Client: How does a binder grip a site where small alanines and large aromatic rings lie among charged and polar side chains? My target is isopentenyl-diphosphate Delta-isomerase from Brevibacterium linens, and I start from a 91-residue minibinder.

Target: MEMVVLVDHAGDPIGVQSKADVHGQSTPRHLAFSCHVVDEQGRLLVTRRALKKRTWPGVWTNSFCGHPAPGETLEDAVSRRAEFELGLSIDHITCAIPNFSYVARDASGIEENEHCPVFIARAVSSLTPNPAEVAEAQWTSSSELKSAIDAAPWAFSPWLVEHFTELQPLIAEHIVEAEDDD

Starting binder: MSKNNKGLSKKEQLKQMTEAQFQKMMGGATLKDFIKLAKKANKFLTKPKPTKKDLDDLIALAESVPLKGYDKEREEFIKLLKQYYEVAKNN

Modelled complex:
């Protein structure tokens, strides 16, 4: 049974709830993350959510998202979900936008309400997408992704649309810093 | 609107269906090709009174974009574009 961490306005833990029960028409604020995976060429991994996902099925989004378990660090949750959703090993896991939060409602009427720090990480293996989570995956350039989001924001997850302008320059910075650490 | 999709005009319903169908097609194209089609589709779907030429140009572009394994999705997209046009031209 998967549990999520309920948070207050400041993002501080105030309780736990089962993931199966947390989402509804009025979803309590809970902790999540989004992660953008970069490769050695500076490309971004974009994914299409599996068609049987409860929220935003079949929608294109950043590489993966997830919910930390109670007591799990965000970095550990990012690593765990990279493996689970994409069969992917990552390093240089960086919290690029620590204070991102959003509320959105999908076409079925289900609300998401998340304190959702945005991470960047570097791929260090090939990927094997889990078809229960990911329908499709595609490597793209940061500039082409920005152009696609601007041209058709309705084709992408609302959290990606909302955070990507701020994230884009941080991707370039992350690539340089990761190379320097090598 | 007071409810999610209730109270939507026929035009808006068809616009949303067309956008959903377009999203399915993205898996068959590179983002570069997707961007070209997306720009033209968005312009068409937001124009108050699209012309027949607008429709025909968008269909021609949709037929020209490589879609690997997504021919049925393209056919449905084109069908929805035509239905949308029939409602939108009377705007």
């Amino acid at each position: 049974m998967e549990m999520v961490v309920l948070v207050d306005h400041a993002g501080d833990p105030i309780g736990v709830q089962s993931k199966a029960d947390v989402h509804g028409q009025s979803t309590p604020r809970h902790l999540a993350f989004s992660c953008h995976v970069v490769d050695e060429q500076g490309r971004l991994l974009v994914t299409r959510r599996a068609l049987k996902k409860r929220t935003w099925p079949g929608v294109w989004t950043n590489s993966f998202c997830g919910h930390p378990a109670p007591g799990e660090t965000l970095e550990d949750a990012v690593s765990r979900r990279a493996e689970f959703e994409l069969g992917l090993s990552i390093d240089h896991i960086t919290c690029a936008i620590p204070n991102f939060s959003y509320v959105a409602r999908d076409a079925s009427g289900i609300e998401e309400n998340e304190h959702c720090p945005v991470f960047i990480a570097r791929a260090v293996s090939s990927l094997t997408p889990n078809p229960a989570e990911v329908a499709e995956a595609q490597w793209t350039s940061s500039s082409e992704l920005k152009s696609a989001i601007d041209a058709a924001p309705w084709a992408f997850s609302p959290w990606l649309v909302e955070h990507f302008t701020e994230l884009q320059p941080l991707i370039a910075e992350h690539i340089v810093e990761a190379e320097d650490d090598d | 609107m007071s409810k999610n999709n209730k109270g939507l005009s026929k035009k808006e319903q068809l616009k949303q269906m067309t956008e959903a169908q377009f999203q399915k097609m993205m898996g068959g194209a590179t983002l570069k090709d997707f961007i070209k089609l997306a720009k033209k589709a968005n312009k068409f779907l937001t124009k108050p009174k699209p012309t027949k030429k607008d429709l025909d140009d968008l269909i021609a572009l949709a037929e020209s974009v490589p879609l690997k394994g997504y021919d049925k999705e393209r056919e449905e997209f084109i069908k929805l574009l035509k239905q949308y046009y029939e409602v939108a031209k009377n705007n």

Consultant: It has to cover nonpolar surface without burying polar groups that lack partners. Every structure and binding effect here is computed, and none is measured. Mutations always refer to the binder, and the residues they touch belong to the target.

Client: Binder F22, in helix 1, rests on target W154, while I35, in helix 2, meets E144 and A148. Would F22Y+I35L outcompete the starting design?

Consultant: No, it is predicted to lose badly. No reliable bound arrangement emerges, so contacts cannot explain the loss, and neither mutation can be blamed alone.

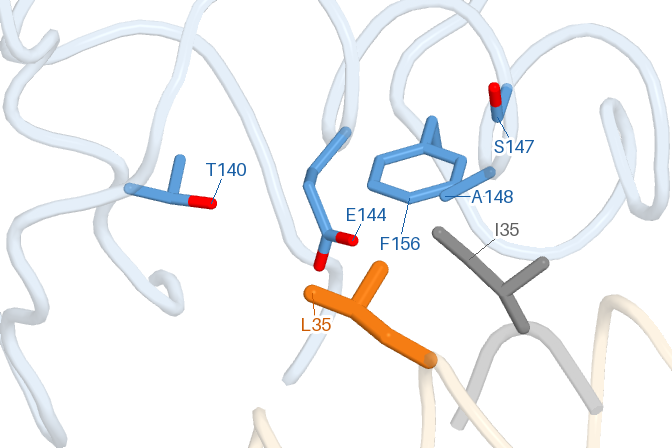
I35L near target E144 and A148, with the old side chain gray, the new one orange and target residues blue. These views use one predicted model apiece and draw its polar contacts as dashes; only those that persist from model to model count as bonds in the text.

Client: Binder Q23 lies against V59 and A155 and hydrogen-bonds to the A155 backbone; loop residue T30 grazes Q138. How does Q23N+T30S compare with the start?

Consultant: It is predicted to bind better, so both mutations carry forward. N23 only brushes its surroundings, S30 still grazes Q138, and binder K39 gains a hydrogen bond to S147. That bond may contribute, but the mutations' effects cannot be separated.

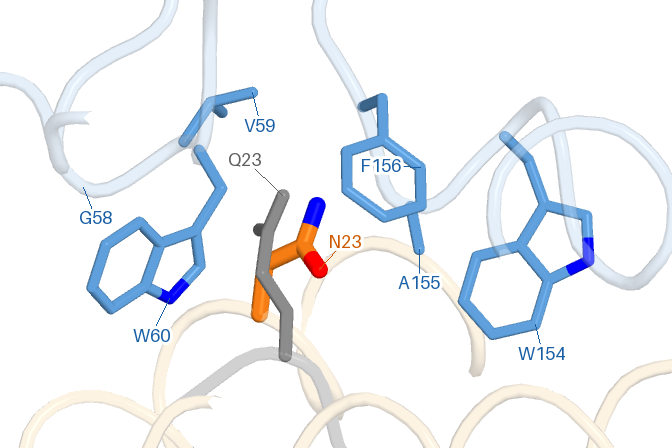
Q23N beside target V59, W154 and A155.

Client: Binder G27, in helix 1, hydrogen-bonds to R48 through its backbone. How should G27L rank against the best design so far?

Consultant: Below it in predicted binding. Leucine reaches R48, L51 and G58, but the backbone bond to R48 passes to binder M26. In this setting, the added packing may not repay that rearrangement.

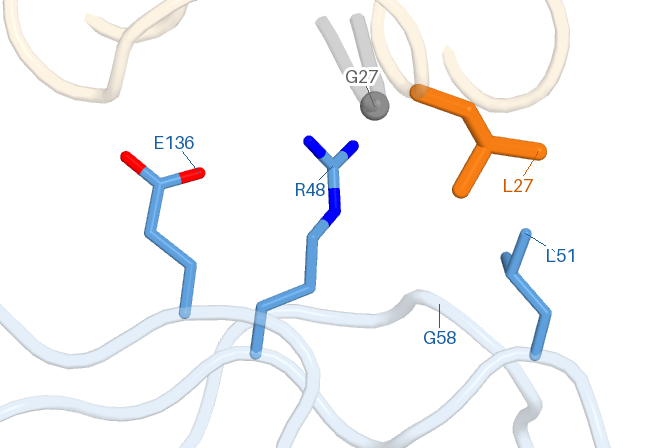
G27L with target R48, L51 and G58.

Client: Binder E19, in helix 1, leans on W154, and G27 has its bond to R48. Does binding get worse or better with E19F+G27Y?

Consultant: Worse, according to the prediction. F19 stays on W154, Y27 meets R48, L51 and A135, and M26 again takes over the backbone bond. Either new ring could be responsible.

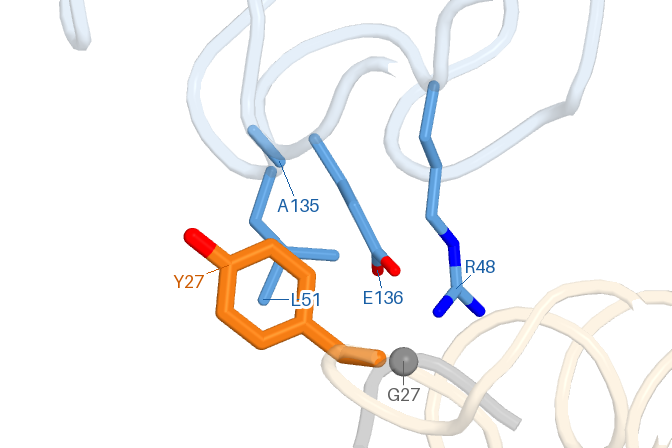
G27Y among target R48, L51 and A135.

Client: Binder K39, in helix 2, hydrogen-bonds to S147 and lies along S147 and A151. Does K39I reduce predicted affinity?

Consultant: Yes, it does. Isoleucine keeps only the A151 contact. Lysine offers a long hydrocarbon stem with a charged tip, and the shorter, branched replacement probably suffers from losing both reach and hydrogen bonding.

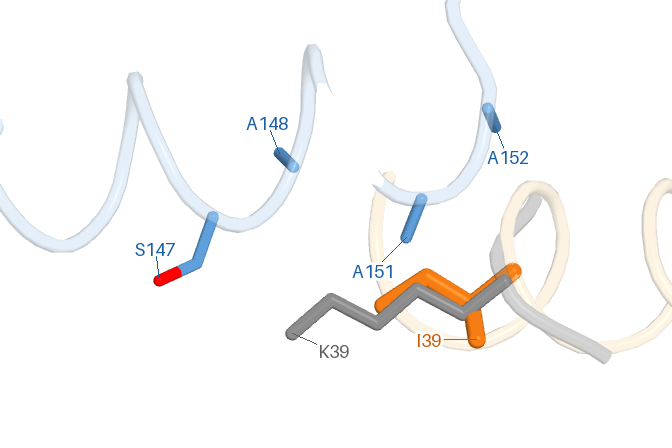
K39I next to target S147 and A151.

Client: Binder N23 brushes R48, G58, V59, W154 and A155. N42, in helix 2, contacts A151, A152 and W154, hydrogen-bonding to W154 and the A151 backbone. Would N23I+N42G be worth keeping?

Consultant: Yes, predicted binding improves, and this becomes the best design so far. I23 settles against V59 and A155, a plausible match of nonpolar surfaces. G42 gives up the hydrogen bonds and only skims its neighbours. This candidate alone cannot divide the credit.

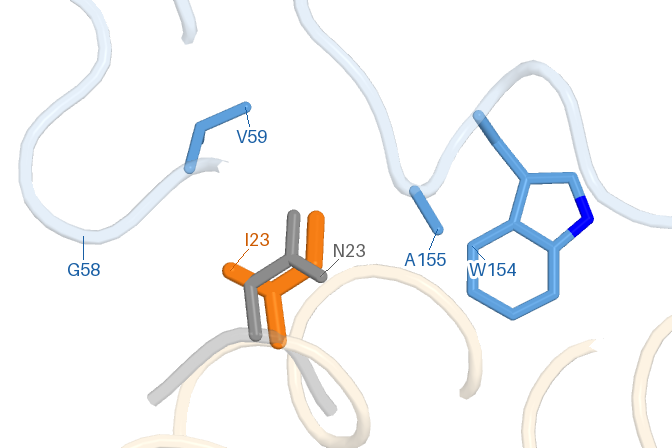
N23I facing target V59 and A155.

Client: In binder helix 2, F34 sits against W60 and A155, and L45 just reaches W154. How does F34Q+L45Q compare?

Consultant: It is predicted to bind far worse. Q34 touches and hydrogen-bonds to W60 but leaves A155, Q45 has no lasting contact, and binder A41 loses W154. Binder I23 and L31 gain backbone bonds to R48 and Q138, respectively, which apparently cannot make up for the lost nonpolar packing.

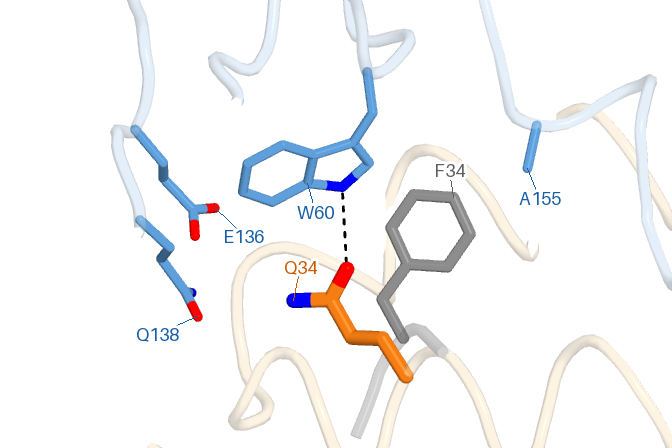
F34Q with target W60, Q138 and A155.

Client: Where does F34V rank, replacing that same ring on W60 and A155?

Consultant: Below the best design so far, as modelled. Valine retains W60 but loses A155, which binder F22 now contacts. Being nonpolar seems insufficient here; the side chain probably needs the ring's span too.

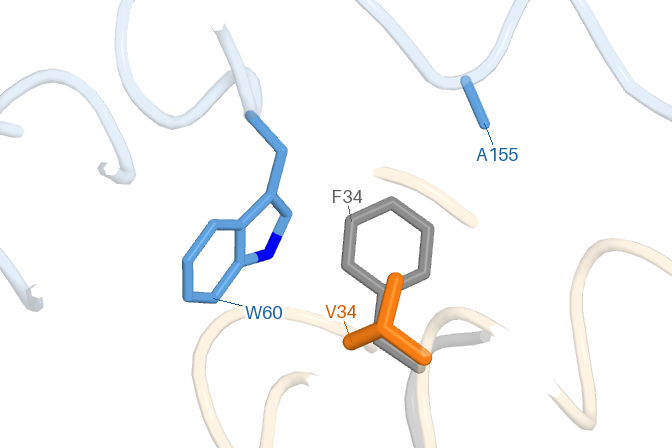
F34V beside target W60 and A155.

Client: Binder K39 now has a salt bridge to E144, its S147 hydrogen bond, and packing along S147, A148 and A151. G42 skims A151, A152 and W154. Is binding worse or better with K39Y+G42L?

Consultant: Much worse, by prediction, with no dependable placement on the target. Tyrosine removes the positive charge and leucine adds bulk close to the target, but without a trustworthy structure both explanations remain guesses.

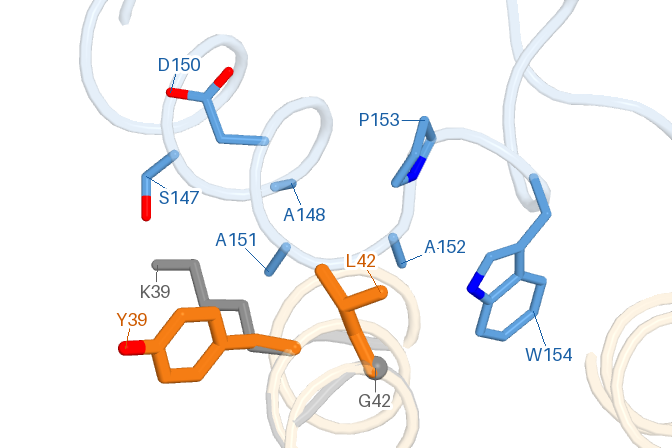
K39Y+G42L laid onto the earlier design's pose, near target S147, A151, A152 and W154.

Client: Back at binder F34, which covers W60 and A155, does F34E reduce affinity?

Consultant: Yes, predicted affinity falls sharply. Glutamate touches and hydrogen-bonds to W60 but loses A155. Placing a charge against this largely nonpolar patch probably costs more in lost hydration than the bond returns.

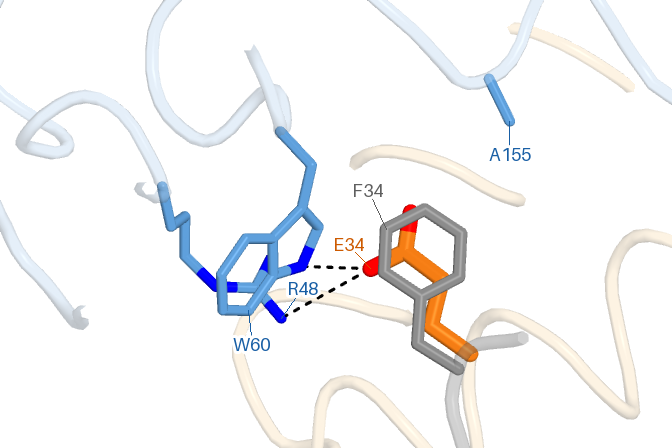
F34E near target R48, W60 and A155.

Client: Binder E19 rests on W154. Would E19I be worth adopting?

Consultant: No, computed binding declines steeply. Isoleucine still touches W154, so the contacts do not explain it. Glutamate's charge or greater compatibility with a helix may matter, though that is conjecture.

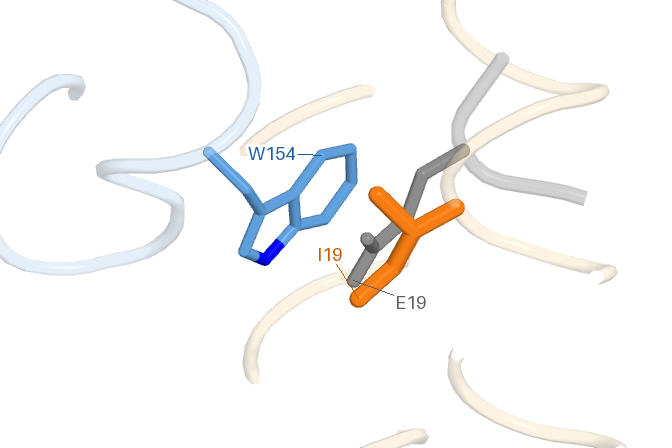
E19I alongside target W154.

Client: Binder I35 lies against E144 and A148. How does the binder compare after I35H?

Consultant: It is expected to bind far worse. Histidine keeps A148 but loses E144, and the binder shifts on the target. A flat, polar ring may fit poorly where a branched aliphatic group sits.

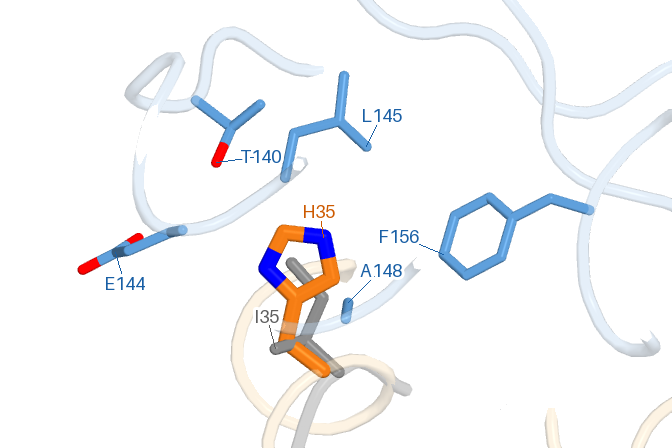
I35H with target E144 and A148.

Client: Binder G42 makes only glancing contact with A151, A152 and W154. How should G42N rank?

Consultant: Below the best design so far in predicted binding. Asparagine restores the hydrogen bonds to A151 and W154, and binder M26 gains a backbone bond to R48, but L31 loses its packing against T140 and K39 against S147. This reversal isolates a benefit from glycine, which perhaps lets the rest of helix 2 sit better.

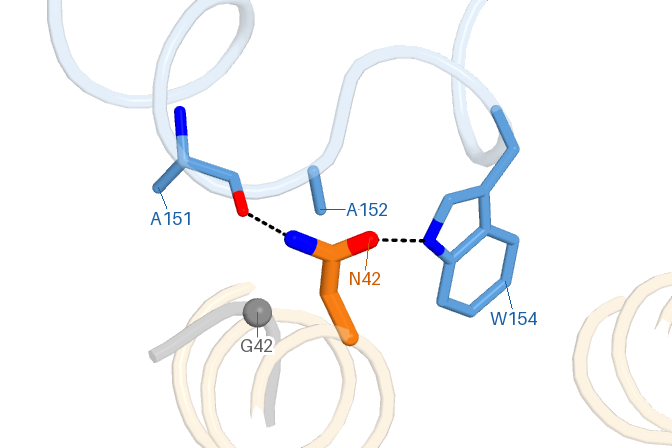
G42N beside target A151, A152 and W154.

Client: Binder F22 presses against W154. Does F22D make binding worse or better?

Consultant: Far worse, the prediction says, and no convincing complex forms. A short, charged aspartate presumably cannot replace the contact between aromatic rings. The earlier candidate containing F22Y also fares badly, though it changes I35 too.

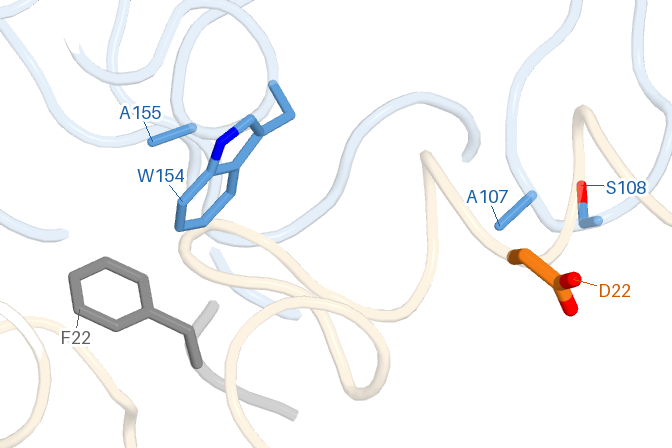
F22D laid onto the earlier design's pose, near target W154 and A155.

Client: Binder A38, in helix 2, scarcely reaches A152 and W154. Does A38L reduce affinity?

Consultant: Yes, modelled affinity drops. Leucine reaches A148, A152 and F156, while binder I23 gains W154 and M26 gains W60. However, L31 loses V46, and F34 loses W60 and A155. The extra bulk seems to displace useful packing nearby.

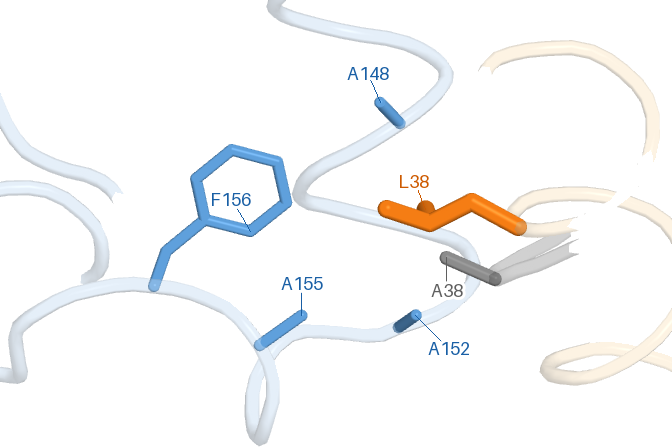
A38L among target A148, A152 and F156.

Client: Binder L31, in helix 2, nestles among V46, W60, Q138 and T140, and I35 meets E144 and A148. Would L31T+I35Y be worth keeping?

Consultant: No, predicted binding declines greatly. Y35 hydrogen-bonds to T140 and contacts E144, L145, A148 and F156, but T31 retains only Q138. Losing leucine's nonpolar coverage is a plausible cause, although tyrosine's bulk may also hurt.

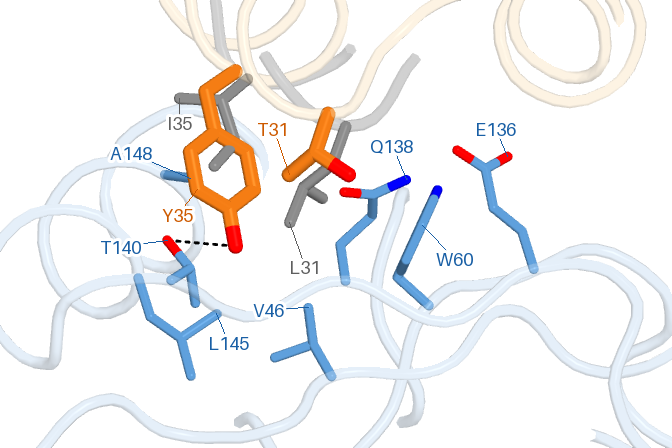
L31T+I35Y with target V46, W60, Q138, T140 and A148.

Client: Where does A38I rank, given that alanine's light contact with A152 and W154?

Consultant: Below the best design so far, as computed. Isoleucine meets A152, A155 and F156, and target W154 gains a hydrogen bond from E19 and packing from I23. Yet binder L31 loses T140, I35 loses A148, and A41 loses W154. As with leucine, enlargement appears to unsettle the neighbours.

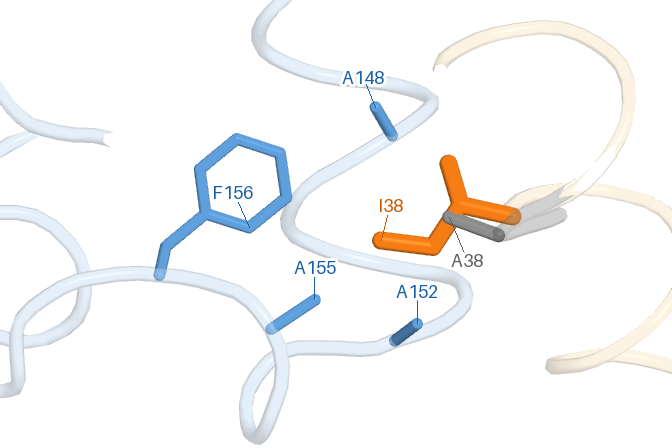
A38I near target A152, A155 and F156.

Client: Binder G27 still bonds to R48 through its backbone. With I23 and G42 in place, does G27L make binding worse or better?

Consultant: Better, by prediction, so it is kept. Leucine lies against L51 and G58 while retaining the backbone bond to R48 that the earlier G27L candidate loses. The backgrounds differ only by N23I+N42G, which may position the binder to allow both interactions.

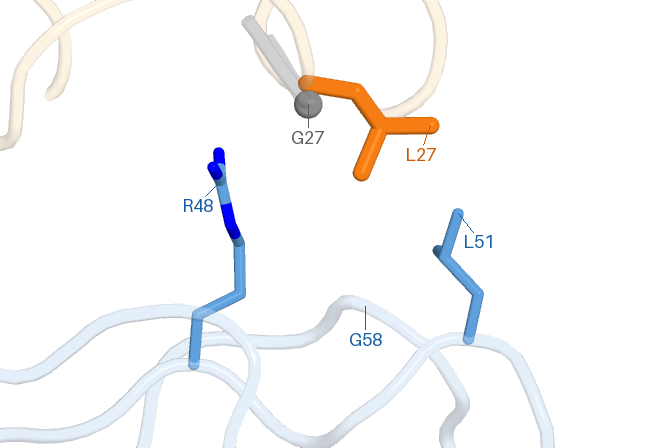
G27L with target R48, L51 and G58.

Client: Which design is best overall?

Consultant: The one carrying Q23I+G27L+T30S+N42G relative to the start. It is predicted to bind far better than the starting design, with a confidently modelled interface.

Final binder: MSKNNKGLSKKEQLKQMTEAQFIKMMLGASLKDFIKLAKKAGKFLTKPKPTKKDLDDLIALAESVPLKGYDKEREEFIKLLKQYYEVAKNN

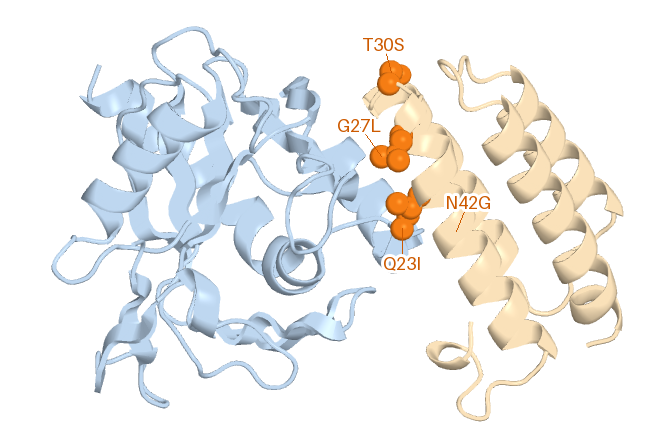
The whole final complex, with the target pale blue, the binder pale orange and side chains that differ from the start as orange spheres.

Client: What does this target want from a binder?

Consultant: The predictions favor a closely fitted nonpolar face spread over two helices. On binder helix 2, that means leucine at 31 against target V46, W60, Q138 and T140, phenylalanine at 34 across W60, A155 and F156, and isoleucine at 35 on A148. On helix 1, they favor phenylalanine at 22 against W154 and isoleucine at 23 on A155, though the latter is never tested alone. Leucine at 27 helps in the setting where its backbone bond to R48 survives.

They also favor particular charged residues: lysine at binder 39, pairing with target E144 and S147, and glutamate at 19 beside W154, for less obvious reasons. Binder positions 38 and 42 do best small, as alanine and glycine.

The predictions argue against acidic replacements for the rings at 22 and 34, a small side chain at 34, histidine at 35, and extra bulk at 38 or 42. A new hydrogen bond or contact is a doubtful bargain when it costs the packing of L31, F34 or I35.